# Designing an antibody Fv against a Cytophagales acyl carrier protein

A phenylalanine in a surface loop, flanked by charged residues, marked the binding site on this acyl carrier protein from Cytophagales. Neighbouring helices and loops completed the site.

Target sequence: MGKYSQLRKITQVFSEYGIVLTGARKHDHFIFDLRMDKIFLNGLIYELEYALNIELEDHKVINVNAPSQLIALLLD

Starting Fv: VH: QVQLVQSGAEVKKPGASVKVSCKASGYTNKPYLIHWVRQAPGQGLEWMGYIYPKSGDAKYNEKFRGKATMTSDTSASTAYMELSSLRSDDTAVYYCARQEGIFSGLLYWGQGTTVTVSS VL: DIVMTQSPSTLSASVGDRVTITCKASQDILKFLAWYQQKPGKAPKLLISDATTLRSGVPSRFSGSGSGTEFTLTISSLQPDDFATYFCQQNVSAPYTFGQGTKLEIK

Computed backbone of the complex, before any changes:
């Protein structure tokens, strides 16, 4: 799967959760800036893993605060 | 590596106030939270609240609303907690701690600041 | 507030023993539980995040399990360095309450 196709899927899933990944917003804190609750964020991560057919390592996910950090892990 | 350095021990009389500082060393341009946790002598850990330094917004344990005031100065990489109207049962060690990830616990801790309230 | 209850309050064990500390939540906290170790005069040290995720630099003899309302911290072979007090903390809903602590004494 090419990176353009991956990015499109990522953008679609974020959009389903009400998150538009424009410039500065991708660095916003999921909870404090984007007003997500932790349970919904866990669901977002699961949907991203499913859409990309990958499994993120737990020790990497626990350090995530912002979309840019999560996207970097997904495209790694 | 992040290191949190807190201000030194304080001895106060009842009715006074105290302001504890928590200075982060090292790099950060990413979002993080600073939590405050207290530990009375011989007792367990008690969560007081957190502050989001980027916006200055704070979330308090209601038990400490009106007692504690959390602020930050991002240009100095420093968080503050002020305790007002001190009583003897405010005697405790006060820790700041930094949350790196939303799902992580409190990874980096300051060394603690002992506040003693005695007449 | 979510009440976190640890058992036992004090545990005495010998070097090499397997020890288990239990933490119970008053309501469902899913997996949002952390474990800390604290030695006298020192700040707490994070051992485990999200009930089961061992933090970098923490010895592999430590492990966590559980979800929902009941959680355990296990030390598979107790070492002298493990003498400390252990705390659980829920971080699903503020106030992010701690358990009352378990003091692990090595015989």
């Amino acid at each position: 799967m090419g990176k353009y196709s991956q990015l499109r899927k990522i953008t679609q899933v974020f959009s389903e959760y009400g998150i538009v990944l424009t410039g500065a917003r991708k660095h916003d804190h999921f909870i404090f800036d984007l007003r997500m609750d932790k349970i919904f964020l866990n669901g977002l991560i699961y949907e991203l893993e499913y859409a990309l057919n990958i499994e993120l390592e737990d020790h990497k996910v626990i350090n995530v605060n912002a979309p840019s950090q999560l996207i970097a892990l997904l495209l790694d | 590596q992040v290191q949190l350095v807190q201000s030194g021990a304080e001895v106060k009389k009842p009715g006074a106030s105290v302001k504890v500082s928590c200075k982060a060393s090292g790099y950060t341009n990413k979002p993080y939270l600073i939590h405050w946790v207290r530990q009375a002598p011989g007792q367990g850990l008690e969560w007081m609240g957190y502050i989001y330094p980027k916006s200055g917004d704070a979330k308090y344990n209601e038990k400490f609303r009106g007692k504690a005031t959390m602020t930050s100065d991002t240009s100095a990489s420093t968080a503050y907690m002020e305790l007002s109207s001190l009583r003897s049962d405010d005697t405790a060690v006060y820790y700041c701690a930094r949350q790196e990830g939303i799902f992580s616990g409190l990874l980096y801790w300051g060394q603690g600041t002992t506040v003693t309230v005695s007449s | 507030d979510i009440v976190m209850t640890q058992s036992p309050s004090t545990l005495s064990a010998s070097v090499g023993d397997r020890v288990t500390i239990t933490c119970k939540a008053s309501q469902d906290i899913l997996k949002f539980l952390a474990w800390y170790q604290q030695k006298p005069g020192k700040a707490p040290k994070l051992l485990i995040s999200d009930a089961t995720t061992l933090r970098s630099g923490v010895p592999s003899r430590f492990s966590g399990s559980g979800s929902g309302t009941e959680f355990t911290l296990t030390i598979s072979s107790l070492q002298p360095d493990d003498f400390a007090t252990y705390f659980c903390q829920q971080n699903v809903s503020a106030p992010y309450t701690f358990g009352q602590g378990t003091k692990l004494e090595i015989k």

All structures and binding outcomes here came from computation, and none was measured. Numbering runs sequentially along each chain, with antibody residues labelled VH or VL. Each variant was compared with the current lead, initially the starting Fv.

## 1. VL Asn91 to Leu

Changing VL Asn91 to Leu was expected to make little difference, and the starting Fv remained the lead. In CDR-L3, asparagine hydrogen-bonded to target Lys38 through both backbone and side chain. Leucine's side chain cannot hydrogen-bond, but without a reliable model the neutral result went unexplained.

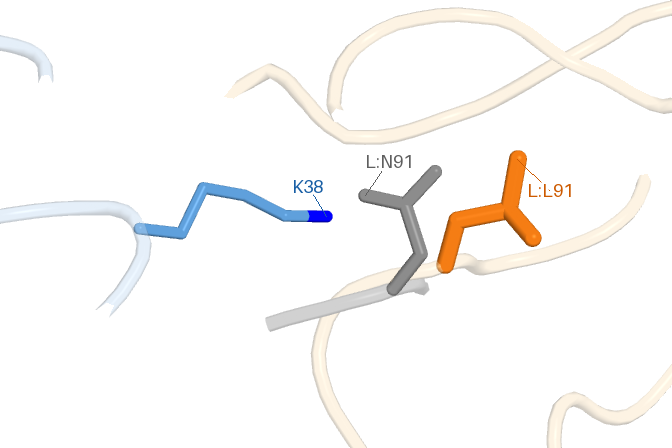
VL Asn91 to Leu beside target Lys38, with the old side chain gray, the new one orange and the target blue. Only one of the repeated predictions is pictured each time, with dashes for its possible hydrogen bonds; the discussion ignores those that don't recur across predictions.

## 2. VH Phe103 to Trp

VH Phe103 to Trp was expected to hurt and was dropped. This CDR-H3 phenylalanine lay against target Lys38, Leu41, Asn42, Ile45 and Ile62, a largely hydrophobic patch between helices. Tryptophan could not be placed confidently; its larger ring may have fitted poorly.

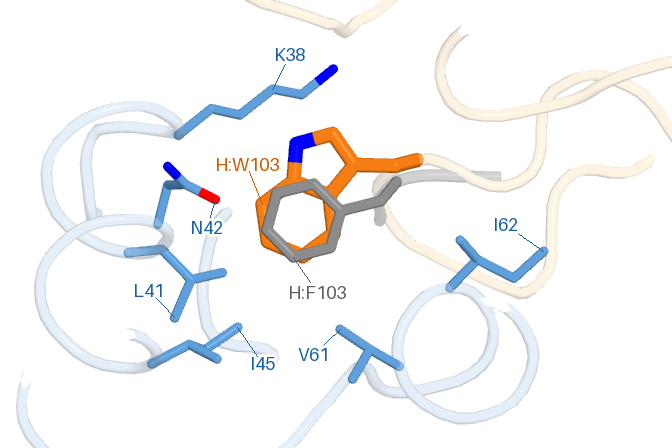
VH Phe103 to Trp among target Lys38, Leu41, Asn42, Ile45, Val61 and Ile62.

## 3. VH Asp57 to Glu

The substitution of VH Asp57 to Glu was expected to help, and this variant became the current lead. In CDR-H2, aspartate had rested against target Phe32, whereas glutamate formed a salt bridge with target Arg35. The extra methylene probably brought the same negative charge within reach of the arginine.

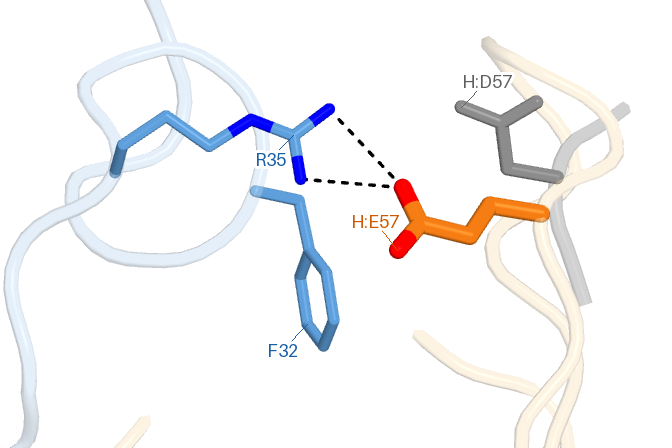
VH Asp57 to Glu near target Phe32 and Arg35.

## 4. VH Lys30 to Pro

VH Lys30 to Pro was carried forward, as it was expected to help. The CDR-H1 lysine had only grazed target Gln69, while proline made a backbone hydrogen bond to it. Elsewhere, VH Ser104 lost its backbone hydrogen bond with target Ile62. Proline restricts the backbone and may have held CDR-H1 in a shape that suited the target.

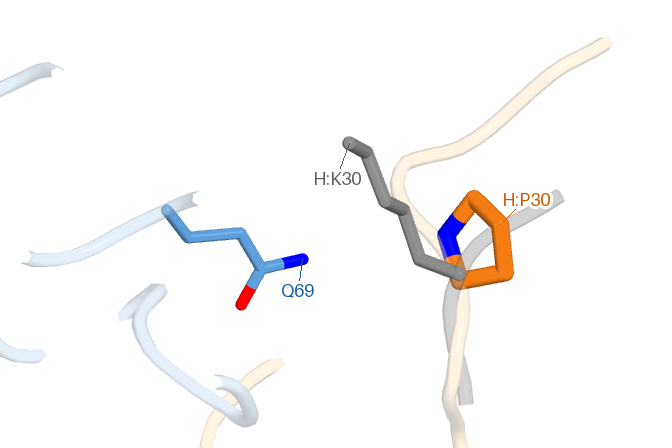
VH Lys30 to Pro beside target Gln69.

## 5. VH Tyr32 to Ala

Trimming VH Tyr32 to Ala was expected to help, giving a new lead. Tyrosine had made only marginal contact with target Asn65, and alanine made no consistent contact at all.

The gains lay elsewhere in CDR-H1. VH Asn29 now met target His27, and VH Pro30 settled against target His29 and Asn65, while VH Pro31 lost its packing with His29 and its backbone hydrogen bond to Asn65. Removing the bulky ring apparently let the loop reseat itself.

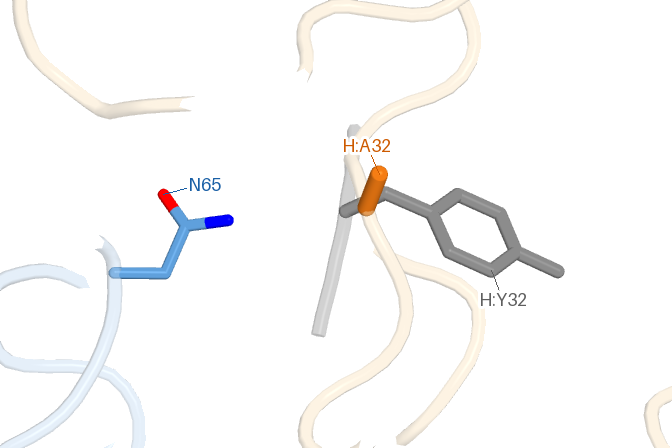
VH Tyr32 to Ala next to target Asn65.

## 6. VH Phe103 to Gln

VH Phe103 to Gln was expected to hurt greatly, so the lead stood. Phenylalanine covered the patch between the helices, which in this lead included target Val61. The variant gave no dependable structure, but a flexible polar amide was probably a poor match for those aliphatic side chains.

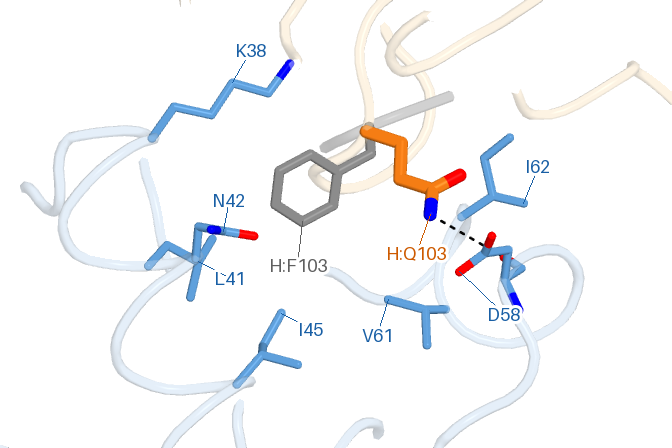
VH Phe103 to Gln with target Lys38, Leu41, Asn42, Ile45, Asp58, Val61 and Ile62.

## 7. VH Pro30 to Lys

Returning VH Pro30 to Lys was expected to hurt substantially, and proline stayed. It had nestled against target His29, Asn65 and Ala66, whereas lysine merely brushed Gln69. VH Asn29 also lost contact with target His27, VH Tyr52 its packing with target Asp33, and VH Lys54 its salt bridge to target Asp28.

New contacts from VL Phe32 to target Asn42 and VL Val92 to target Ile39 did not compensate. Proline may have become more important once VH position 32 was alanine.

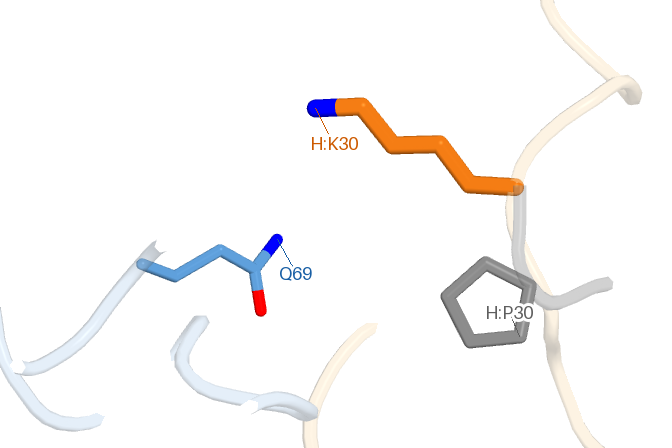
VH Pro30 to Lys near target Gln69, with the old binder superimposed on the new pose.

## 8. VL Phe32 to Ala

VL Phe32 to Ala, expected to hurt severely, was set aside. The CDR-L1 ring had leaned on target Lys38, and alanine kept no stable contact. An aromatic face suits both the hydrocarbon stem and the charge of lysine, which may explain the cost. VL Arg55 gained a hydrogen bond to target Asn63, but VH Asn29 lost its contact with target His27, as did VH Pro30 with target His29 and Asn65.

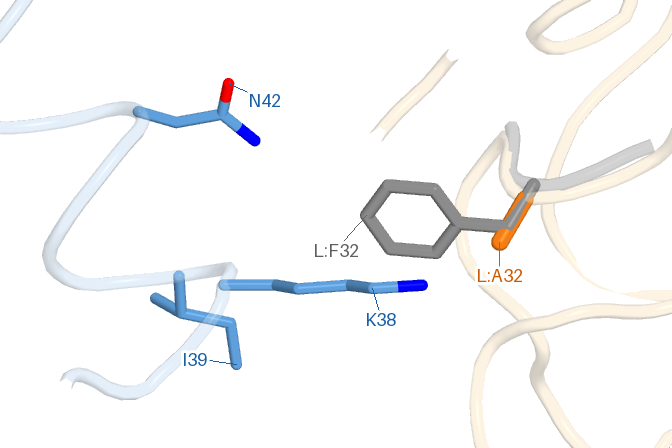
VL Phe32 to Ala alongside target Lys38, Ile39 and Asn42.

## 9. VH Ile102 to Leu

Switching VH Ile102 to Leu was expected to hurt a great deal, and isoleucine was retained. From CDR-H3, it contacted target His29, Phe30, Ile31, Lys38, Leu41 and Asn65, with backbone hydrogen bonds to Lys38, Val64 and Asn65.

Leucine preserved all of this except the packing against Lys38. VH Pro30 also lost contact with target Asn65, while VH Glu57 gained contact with target Phe32. The position of the side chain's branch may have mattered, but these modest changes did not fully explain so large a penalty.

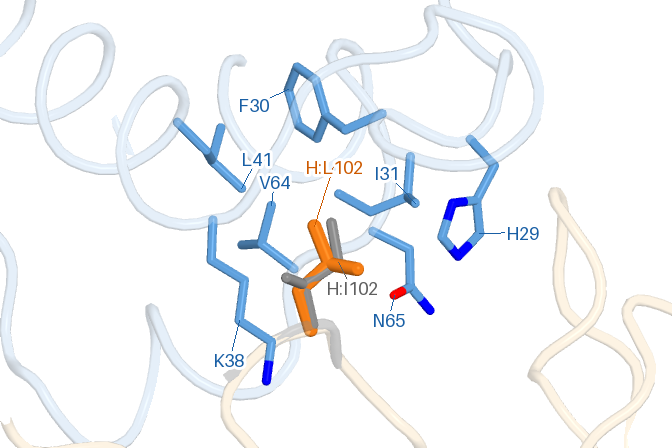
VH Ile102 to Leu amid target His29, Phe30, Ile31, Lys38, Leu41, Val64 and Asn65.

## 10. VH Phe103 to Pro

VH Phe103 to Pro was expected to hurt sharply and was not kept. Its bound arrangement remained uncertain. Proline probably could not reach across target Leu41, Ile45 and Ile62 as phenylalanine had, and it may also have distorted CDR-H3.

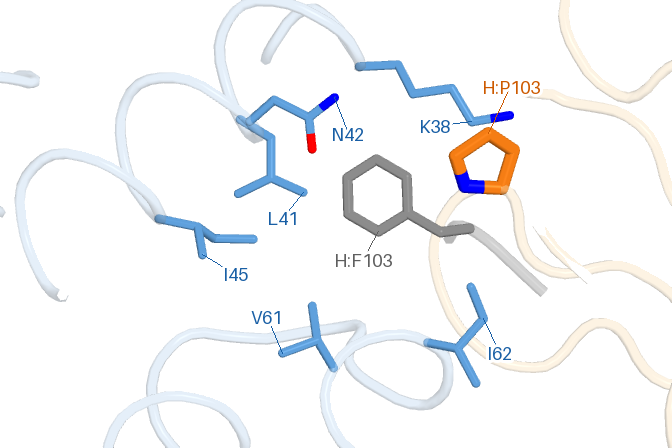
VH Phe103 to Pro, overlaid on the earlier design's pose, with target Lys38, Leu41, Asn42, Ile45, Val61 and Ile62.

## 11. VH Gly101 to Tyr

Enlarging VH Gly101 to Tyr was expected to hurt badly, leaving the lead unchanged. Glycine had skimmed target Ile62, Asn63, Val64 and Asn65, and tyrosine pressed against Ile62, Asn63 and Val64. VL Asn91 gained a hydrogen bond to target Lys38, while VL Thr53 lost contact with target Asp58. The contacts offered no clear explanation; perhaps CDR-H3 needed glycine's small size or backbone freedom.

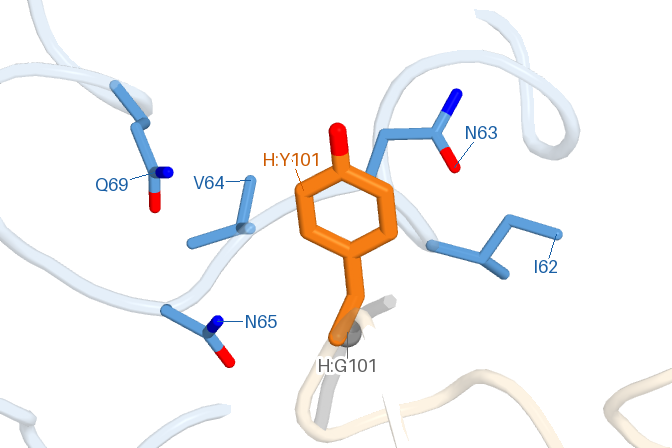
VH Gly101 to Tyr beside target Ile62, Asn63, Val64, Asn65 and Gln69.

## 12. VH Phe103 to Ser

VH Phe103 to Ser was discarded because it was expected to hurt heavily. No trustworthy placement emerged. Small, polar serine would presumably have left bare much of the hydrophobic surface that the phenyl ring had covered.

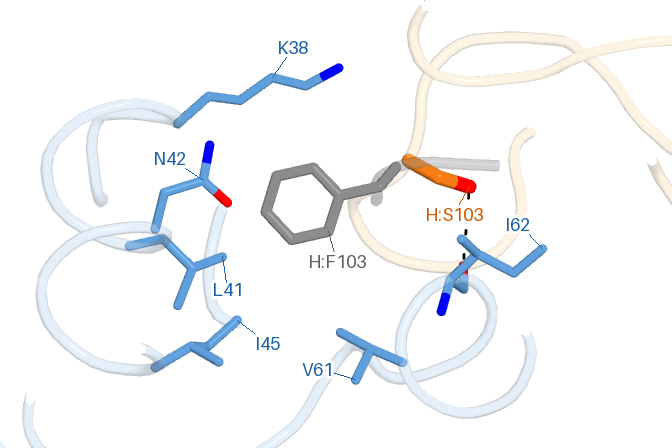
VH Phe103 to Ser facing target Lys38, Leu41, Asn42, Ile45, Val61 and Ile62.

## 13. VH Tyr52 to Met

The change of VH Tyr52 to Met was expected to hurt greatly, so tyrosine remained. In CDR-H2, it sat against target His29, Phe32 and Asp33 and hydrogen-bonded to Asp33. Methionine's position was unresolved, but it lacks both the flat ring and the hydroxyl, and either loss could have contributed.

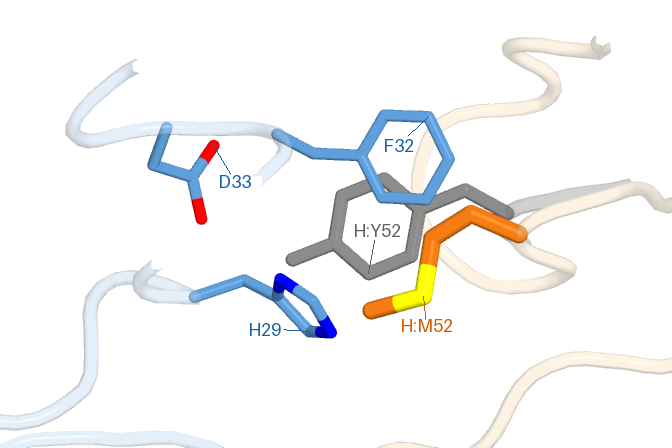
VH Tyr52 to Met near target His29, Phe32 and Asp33.

## 14. VH Phe103 to Asp

VH Phe103 to Asp was expected to hurt severely and went no further. The complex could not be modelled with confidence. Burying a carboxylate where phenylalanine had met target Leu41 and Ile45 would likely be costly, even with target Lys38 nearby.

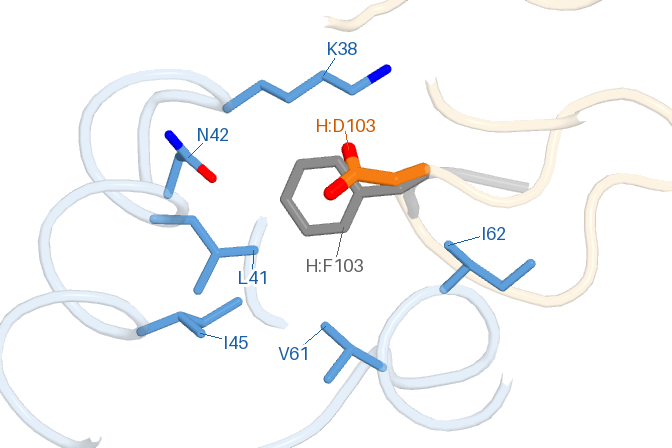
VH Phe103 to Asp among target Lys38, Leu41, Asn42, Ile45, Val61 and Ile62.

## 15. VH Ile102 to His

Converting VH Ile102 to His was expected to hurt substantially, and the current lead held. Isoleucine had fitted against target Phe30, Ile31 and Leu41, while histidine found no convincing position. Its polarity may have been unsuitable, although the leucine variant suggested that shape mattered here too.

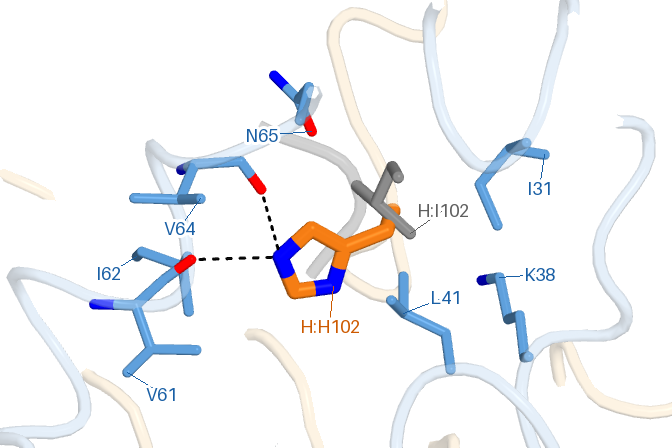
VH Ile102 to His with target Ile31, Lys38, Leu41, Val61, Ile62, Val64 and Asn65.

## 16. VH Phe103 to Val

VH Phe103 to Val was expected to hurt sharply and was not adopted. Its contacts could not be assigned reliably. Valine is hydrophobic but was probably too short to span the patch from target Leu41 to Ile62. Tryptophan, the only aromatic replacement, had cost the least, suggesting a preference for a ring of phenylalanine's size.

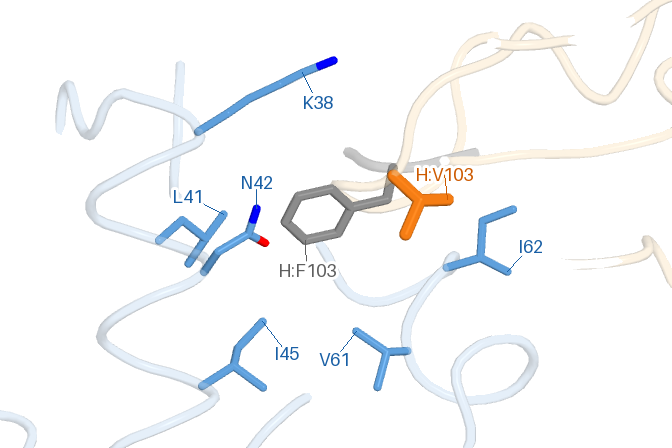
VH Phe103 to Val beside target Lys38, Leu41, Asn42, Ile45, Val61 and Ile62.

## The final design and what the target favored

The best design combined VH Asp57 to Glu, VH Lys30 to Pro and VH Tyr32 to Ala. Together they were expected to help greatly relative to the start, although the predicted interface was only moderately confident.

Final Fv: VH: QVQLVQSGAEVKKPGASVKVSCKASGYTNPPALIHWVRQAPGQGLEWMGYIYPKSGEAKYNEKFRGKATMTSDTSASTAYMELSSLRSDDTAVYYCARQEGIFSGLLYWGQGTTVTVSS VL: DIVMTQSPSTLSASVGDRVTITCKASQDILKFLAWYQQKPGKAPKLLISDATTLRSGVPSRFSGSGSGTEFTLTISSLQPDDFATYFCQQNVSAPYTFGQGTKLEIK

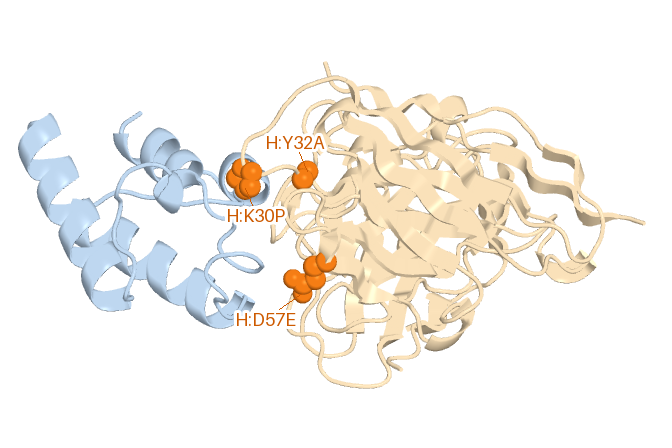
The whole final complex, with the target pale blue, the binder pale orange and the side chains that differ from the start as orange spheres.

The predictions favored a closely fitted hydrophobic centre in CDR-H3: VH Ile102 against target Phe30, Ile31 and Leu41, VH Phe103 between the helices, and a small VH Gly101 beside them. Around it, they favored aromatic rings at VL Phe32, against target Lys38, and at VH Tyr52, which also hydrogen-bonded to target Asp33. At the rim, they preferred an acid at VH position 57 long enough to reach target Arg35, and a rigid VH Pro30 paired with a small VH Ala32.

They disfavored polar, charged or differently shaped side chains at VH positions 102 and 103, bulk at VH position 101, lysine at VH position 30, and removal of the rings at VH Tyr52 and VL Phe32.